# Side-chain replacements in a nanobody against bacterial arsenate reductase

The target was a bacterial arsenate reductase, an enzyme that converts arsenate to arsenite. The site considered here was a mostly helical surface with adjoining loops.

Target sequence: MKIYGIKNCDTVKKARKWLDENGVAYEFHDFKKDGLTSEKLSQWEAAVGWETLINKRGTTWRKLPDELRDTMSAQIAHQTMLENTSIIKRPVVERDGQVSVGFNADEWAAW

Starting nanobody (VHH): EVQLLESGGGEVQPGGSLRLSCAASGFTISDYFMSWYRQAPGKQREWVSVIIGSDLAVYAESVKGRFTISRDNAKNTLYLQMSSLRAEDTAVYYCAKHNLLEDDIYTYWGQGTLVTVKP

In silico complex, binder last:
């Protein structure tokens, strides 16, 4: 299991605490320390779609120029996420060849 | 210190062309979303164009096909090539840097350059 996010994000901290408490082995990848490659991001976009990856609840989304939000597309979203990894929903989870986004303790318990 | 210095404004006839420049200092222009905005007298400031990443540009519908945003990373300078200018393009044009990092979300503005399209 690999999880990706920002080390100091509350949701990422909750997810890592849950994994530790449940004895689940994982690797953590910090966007700010380790970066994000275009190739890796493309794999996630193919698996879950760029709309699922973008966090529309955060201030990063709200601070984008208005027409950019209104004309968002796969190509624009790709570059937006590469340059502003804080817009990506966290954590991104790679598990058994599957990709998911976000932390949900009930869902994760069923894994 | 972040500084944005616009230039290239002036008076032009309808149908004419101008190129605006925005010389940036205190940061690397290619690391950020860079935009042009404009404000006509008595109107709210409106977004004109943004450049994202290497070469991805998005335009307001009112300027699409007439304006081209670009940059020169070696000169750390943003450009707006304006053509087929109309009276409604008369405005003060502003360069903007979008800092969209989670802990440091700001828009930095230049002082503006005036474009006047003569009636």

Residues are numbered sequentially along each chain, without an antibody numbering scheme. All structures and binding changes were computed, and none was measured in the lab. Each round altered the best binder so far, called the reference, and was compared with it.

## Round 1: p.Ile52Val/p.Ser54Glu

In the binder's CDR2, Ile52 was shortened and Ser54 made acidic. Their original partners were unknown, since the starting design could not be placed reliably on the target. With these replacements, binding was predicted to be compromised. The variant's position was also uncertain, so no contacts explained the result.

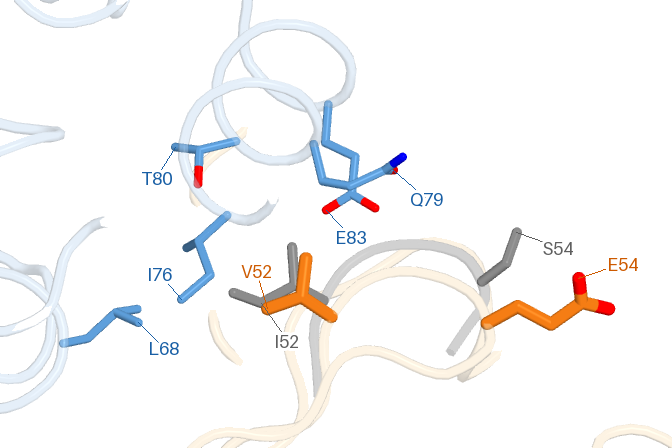
Close-up of p.Ile52Val/p.Ser54Glu, with old side chains in gray, new ones in orange, and target Leu68, Ile76, Gln79, Thr80 and Glu83 in blue. Only one of the repeated predictions is pictured each time, with dashes for its possible hydrogen bonds; the text counts only contacts that most of the models share.

## Round 2: p.Ser54Asp/p.Glu102Gly

This pair added a carboxylate to CDR2 and removed one from CDR3, at positions without established partners. Of the two designs, the better predicted binder was the reference. Neither had a dependable pose, leaving the cause open.

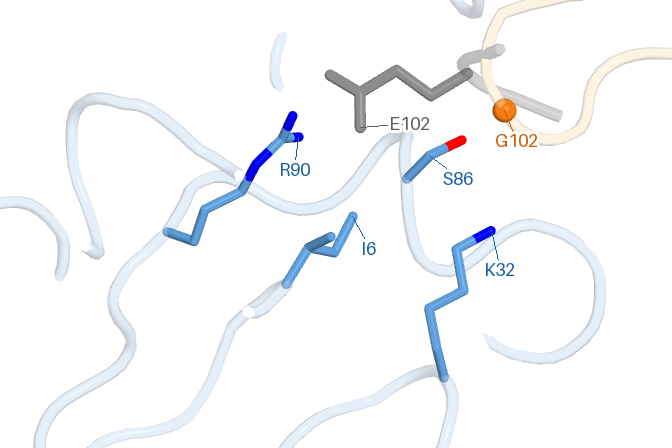
Close-up of p.Glu102Gly with target Ile6, Lys32, Ser86 and Arg90.

## Round 3: p.Phe33Glu

Phe33 in CDR1, its contacts still undefined, became glutamate. Binding was expected to be poorer. Losing the ring or adding a charge may have been responsible, but there was no trustworthy structure to check.

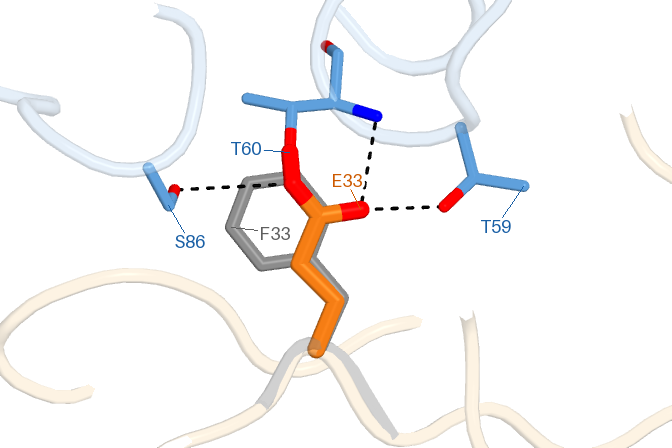
Close-up of p.Phe33Glu with target Thr59, Thr60 and Ser86, the old binder overlaid on the new pose.

## Round 4: p.Ile52Lys/p.Leu100Asn

Two hydrophobic residues with no assigned contacts, Ile52 in CDR2 and Leu100 in CDR3, became charged and polar respectively. The change was predicted to impair binding. Reduced nonpolar surface was a possible cause, although the binding mode remained unresolved.

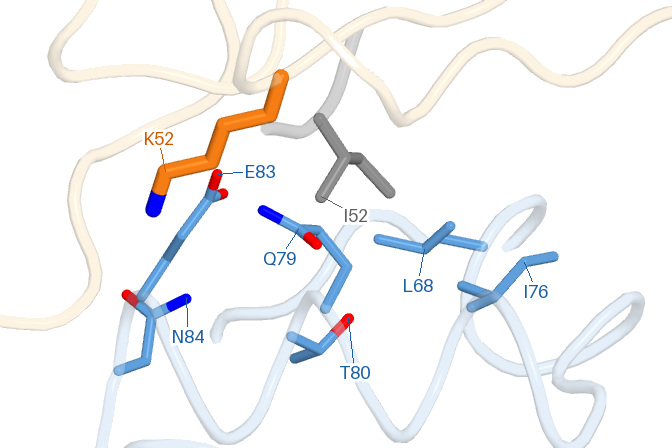
Close-up of p.Ile52Lys with target Leu68, Ile76, Gln79, Thr80, Glu83 and Asn84.

## Round 5: p.Phe33Tyr/p.Ile105Leu

The binder's Phe33 gained a hydroxyl, and Ile105 in CDR3 became its isomer leucine. Neither had known partners. Between variant and reference, the prediction favored the reference. The geometry was too uncertain to say why.

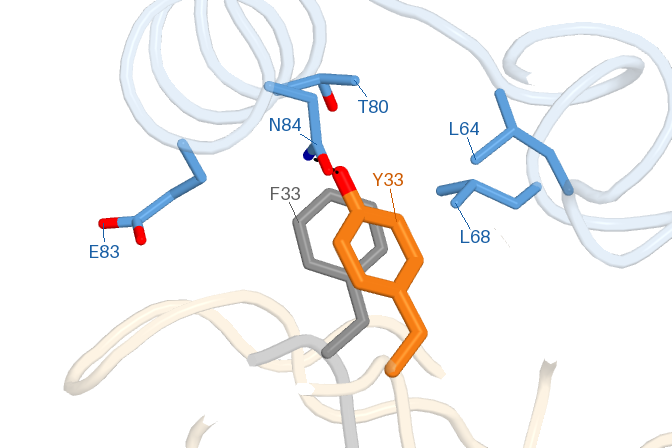
Close-up of p.Phe33Tyr with target Leu64, Leu68, Thr80, Glu83 and Asn84.

## Round 6: p.Gly53Ile

Gly53 in CDR2, also without defined contacts, received a branched hydrophobic side chain. Binding was expected to be far better, and this variant became the reference.

The nanobody now had a well-defined pose, in which Ile53 lay against target Gln79 and formed a backbone hydrogen bond to it. Isoleucine allows far fewer backbone conformations than glycine, so it may have steadied the loop as well as adding contact surface.

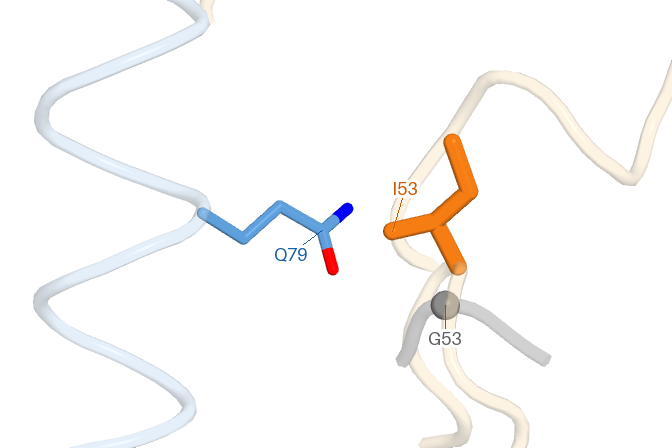
Close-up of p.Gly53Ile with target Gln79, the old binder overlaid on the new pose.

## Round 7: p.Leu56Ile

Leu56 in CDR2, which rested against target Gln75, became isoleucine. Predicted binding was essentially untouched, and the reference was kept. Ile56 met the same glutamine, suggesting that this contact was indifferent to where the side chain branched.

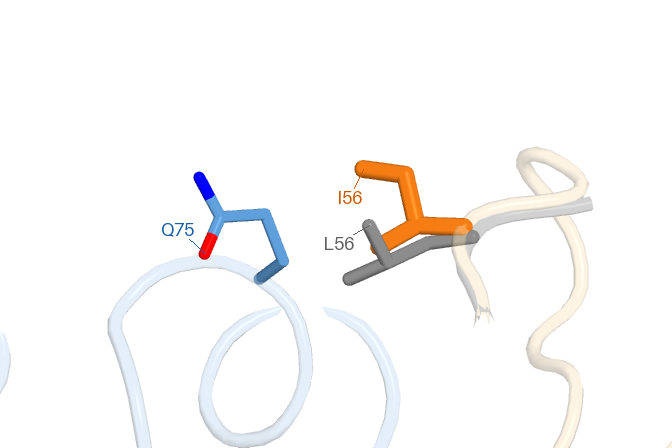
Close-up of p.Leu56Ile with target Gln75.

## Round 8: p.Phe33Asp/p.Glu102Asn

The binder's Phe33, which contacted target Leu68, Ile76, Gln79 and Glu83, became aspartate, and its Glu102 became asparagine. That glutamate had formed a salt bridge with target Lys32, touched Asn84 and hydrogen-bonded to Thr85.

The better predicted binder was the reference, by a wide margin. The variant could not be placed reliably. A short acid would suit a leucine and isoleucine surface poorly, and asparagine cannot form a salt bridge, but the two effects were not separated.

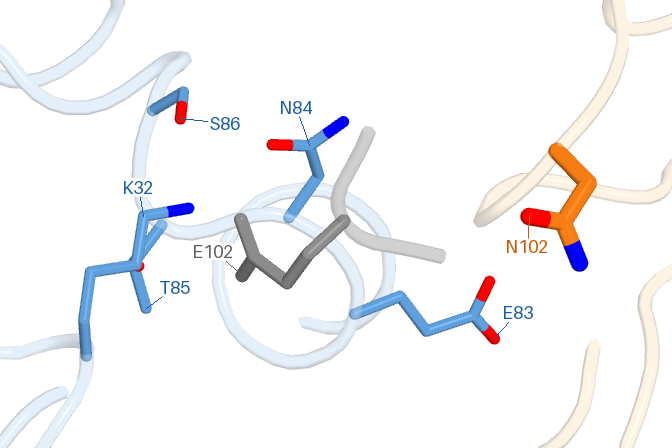
Close-up of p.Glu102Asn, overlaid on the earlier pose, with target Lys32, Glu83, Asn84, Thr85 and Ser86.

## Round 9: p.Phe33Tyr/p.Thr107Ala

Tyrosine replaced the binder's Phe33, beside target Leu68 and Ile76, while alanine replaced Thr107 in CDR3, which only grazed target Pro65. Binding was expected to be far poorer, and no clear pose remained. Since the threonine made so little contact, an awkwardly buried hydroxyl at position 33 was a plausible cause. This agreed with round 5, though tyrosine was never tried alone.

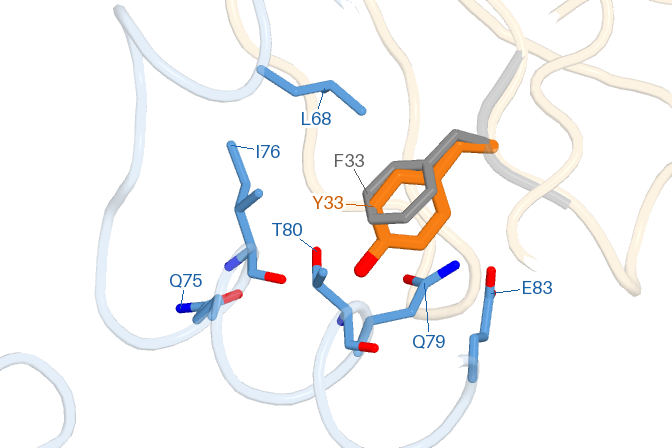
Close-up of p.Phe33Tyr, overlaid on the earlier pose, with target Leu68, Gln75, Ile76, Gln79, Thr80 and Glu83.

## Round 10: p.Leu100Val/p.Ile105Val

Two CDR3 residues were shortened to valine. Leu100 had lain against target Leu64 and Leu68, with a backbone hydrogen bond to Asn84, and Ile105 had leaned on target Lys63. The pair was predicted to compromise binding severely. The variant lacked a dependable pose, perhaps because one or both valines could not reach these partners.

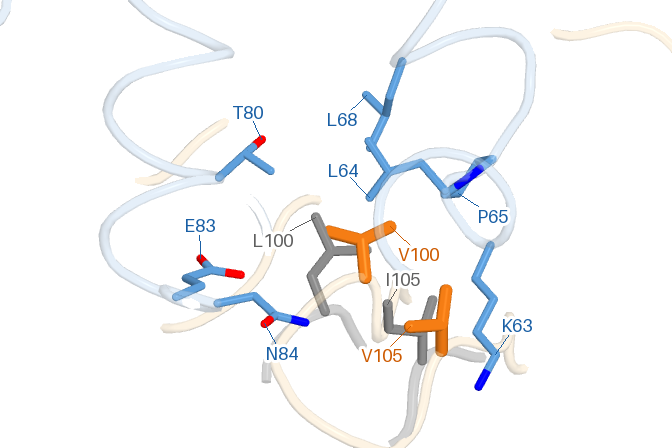
Close-up of p.Leu100Val/p.Ile105Val, overlaid on the earlier pose, with target residues including Lys63, Leu64, Leu68 and Asn84.

## Round 11: p.Phe33Asn/p.Ser54Glu

The binder's Phe33, spanning target Leu68, Ile76, Gln79 and Glu83, became asparagine, and its Ser54, which brushed target Gln75, became glutamate. Of the two designs, the reference was by far the better modelled binder. The variant's contacts were unresolved. Loss of the ring would fit the earlier results, but the added acid could also have contributed.

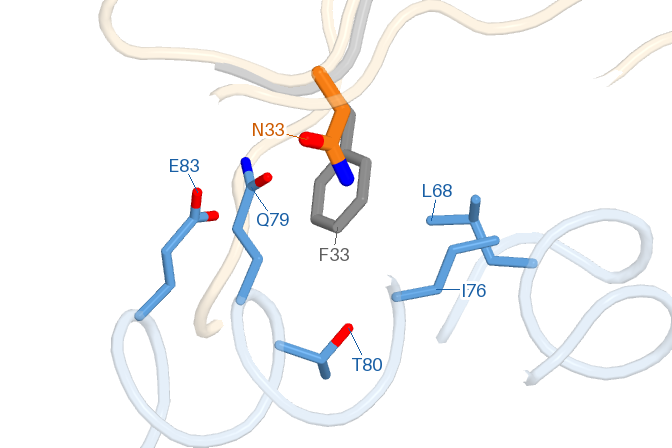
Close-up of p.Phe33Asn, overlaid on the earlier pose, with target Leu68, Ile76, Gln79, Thr80 and Glu83.

## Round 12: p.Leu56Tyr/p.Leu101Arg

Leu56 in CDR2, against target Gln75, became tyrosine, and Leu101 in CDR3, against target Glu83, became arginine. Binding was expected to be better, and both replacements joined Ile53 in the reference.

Tyr56 reached target Ile76 as well as Gln75, and Arg101 formed a salt bridge with target Glu83. A broader ring and a complementary charge were both plausible benefits, and neither was isolated. Elsewhere, binder Ile52, Ile53 and Val58 gained contacts with target Gln79, Glu83 and Ile76 respectively. Binder Phe33 lost touch with target Ile76 and Glu83, as did binder Ile52 with target Gln75.

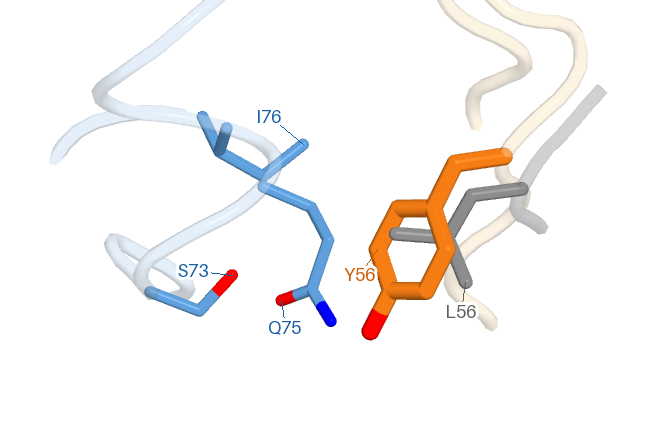
Close-up of p.Leu56Tyr with target Ser73, Gln75 and Ile76.

## Round 13: p.Phe33Leu

The binder's Phe33, now resting on target Leu68 and Gln79, became leucine. This was predicted to weaken binding.

Leu33 kept both partners. Binder Ile52 regained target Gln75, while binder Ile53 traded target Glu83 for packing and a backbone hydrogen bond with Gln79. These contacts did not explain the decline, although a flat ring may have covered the surface more fully.

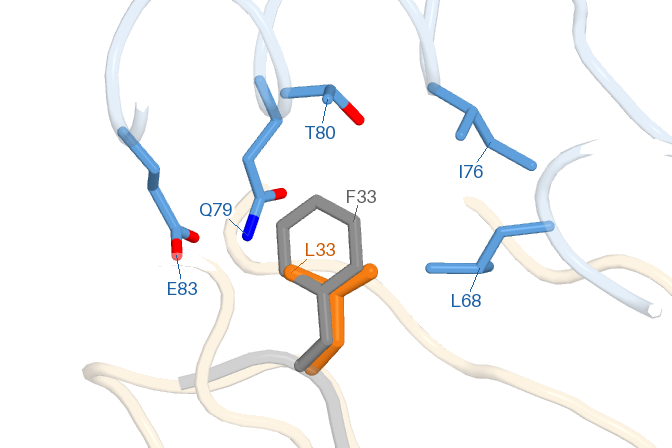
Close-up of p.Phe33Leu with target Leu68, Ile76, Gln79, Thr80 and Glu83.

## Round 14: p.Ile52Ala/p.Glu102Gly

The binder's Ile52, which contacted target Ile76 and Gln79, was trimmed to alanine. Its Glu102, with a salt bridge to target Lys32 and a backbone hydrogen bond to Asn84, became glycine. The better predicted binder was the variant, which became the reference.

Ala52 only skimmed target Gln79, and Gly102 kept the hydrogen bond without the salt bridge. Binder Phe33 recovered target Ile76, and binder Ile53 exchanged target Glu83 for packing and a backbone hydrogen bond with Gln79. Binder Val50 lost target Leu68. Smaller residues may have let their neighbors settle more closely, though neither replacement could be credited alone.

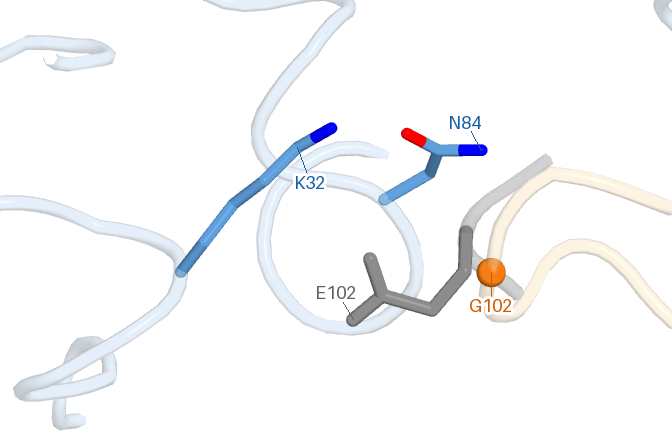
Close-up of p.Glu102Gly with target Lys32 and Asn84.

## Round 15: p.Ile105Asn

Ile105 in CDR3, lying against target Lys63 and Leu64, became asparagine. Binding was expected to be poorer. Asn105 still touched target Lys63 and hydrogen-bonded to its backbone but lost Leu64, while binder Leu100 picked up target Pro65. The new polar bond apparently did not repay the lost hydrophobic contact.

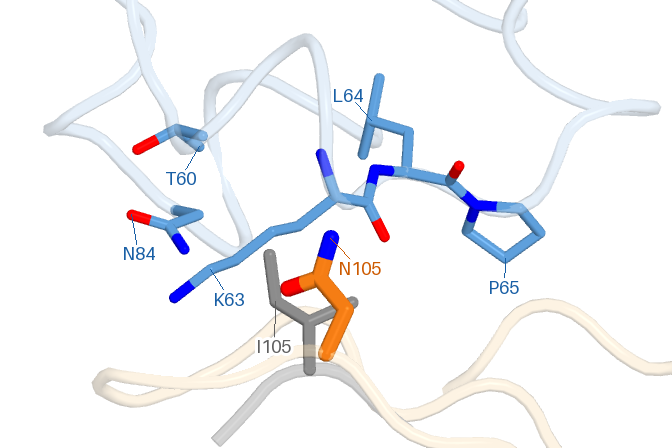
Close-up of p.Ile105Asn with target Thr60, Lys63, Leu64, Pro65 and Asn84.

## Round 16: p.Val58Tyr/p.Ile105Arg

Val58 in CDR2, against target Thr71 and Ile76, became tyrosine, and binder Ile105, against target Lys63 and Leu64, became arginine. Together they were predicted to impair binding greatly, and the pose became uncertain. The ring may have been too bulky, or the arginine may have been repelled by the target's lysine.

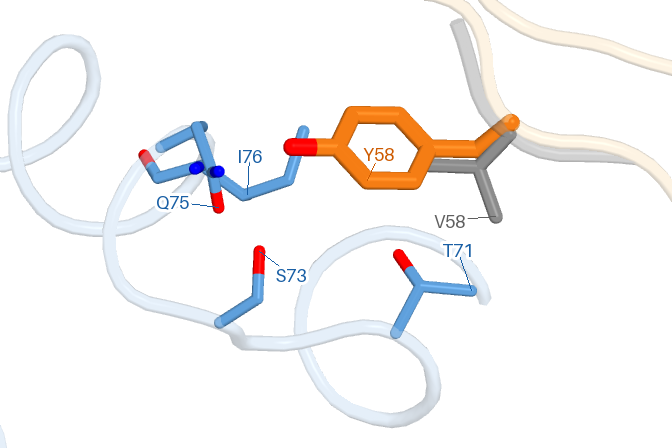
Close-up of p.Val58Tyr, overlaid on the earlier pose, with target Thr71, Ser73, Gln75 and Ile76.

## Round 17: p.Leu100Glu/p.Arg101Gln

The binder's Leu100, nestled among target Leu64, Leu68, Thr80 and Glu83, became glutamate, and its Arg101, against target Glu83, became glutamine. Of the two designs, the prediction strongly favored the reference. No reliable contacts emerged. Placing an acid among leucines and near another acid was probably costly, especially with the neighboring positive charge gone.

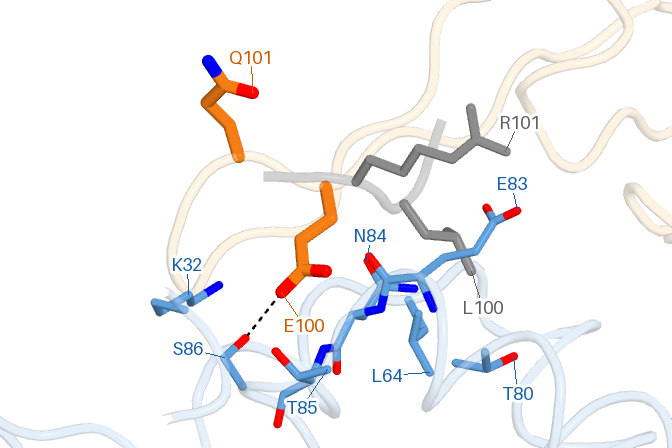
Close-up of p.Leu100Glu/p.Arg101Gln with target residues including Leu64, Thr80, Glu83 and Asn84.

## Round 18: p.Val58Arg/p.Leu100Ser

Arginine replaced binder Val58, beside target Thr71 and Ile76, and serine replaced binder Leu100, beside target Leu64 and Leu68. Binding was expected to be far poorer, and the variant could not be positioned with confidence. Both replacements put polar groups where nonpolar ones had fitted, so either could have been responsible.

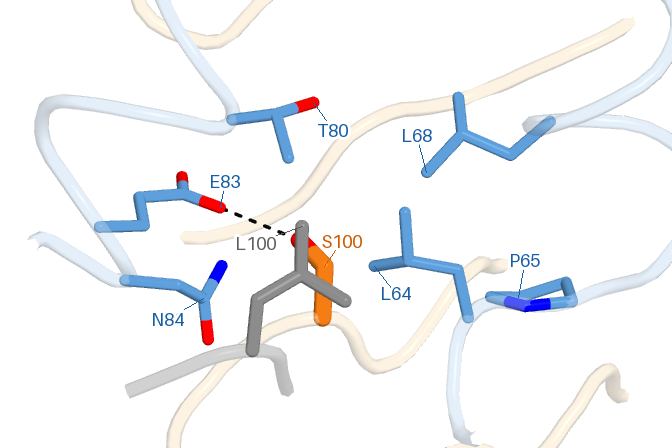
Close-up of p.Leu100Ser with target Leu64, Pro65, Leu68, Thr80, Glu83 and Asn84.

## The resulting design: p.Ile52Ala/p.Gly53Ile/p.Leu56Tyr/p.Leu101Arg/p.Glu102Gly

The best design overall was the round 14 variant, which had a confidently modelled interface and was predicted to bind far better than the start.

Final sequence: EVQLLESGGGEVQPGGSLRLSCAASGFTISDYFMSWYRQAPGKQREWVSVIAISDYAVYAESVKGRFTISRDNAKNTLYLQMSSLRAEDTAVYYCAKHNLRGDDIYTYWGQGTLVTVKP

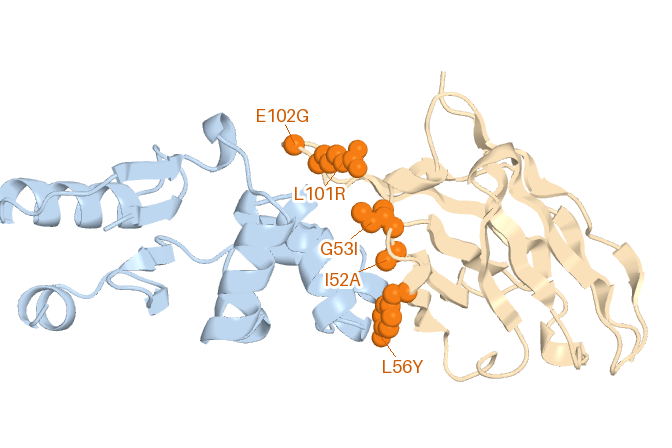
The whole final complex, with the target in pale blue, the binder in pale orange and side chains differing from the start as orange spheres.

## What this target wants from a binder

The predictions favored hydrophobic coverage of target Leu64, Leu68 and Ile76. On the binder, this meant phenylalanine at 33, leucine at 100, isoleucine at 105 and a compact valine at 58. Isoleucine in place of glycine at 53, against target Gln79, gave the only large gain traced to a single replacement.

Around this core, the predictions favored binder Tyr56 together with Arg101, facing target Gln75 and Glu83 respectively, and the small Ala52 together with Gly102. Three untested binder residues also made contact: framework Tyr37 hydrogen-bonded to target Glu67, framework Trp47 lay against target Glu67 and Thr71, and His98 in CDR3 met target Pro65.

The predictions disfavored every variant that replaced binder Phe33, Val58, Leu100 or Ile105, although only positions 33 and 105 were tested alone. On that evidence, the changes to avoid at these positions were added charge or polarity and the shortening of a hydrophobic side chain.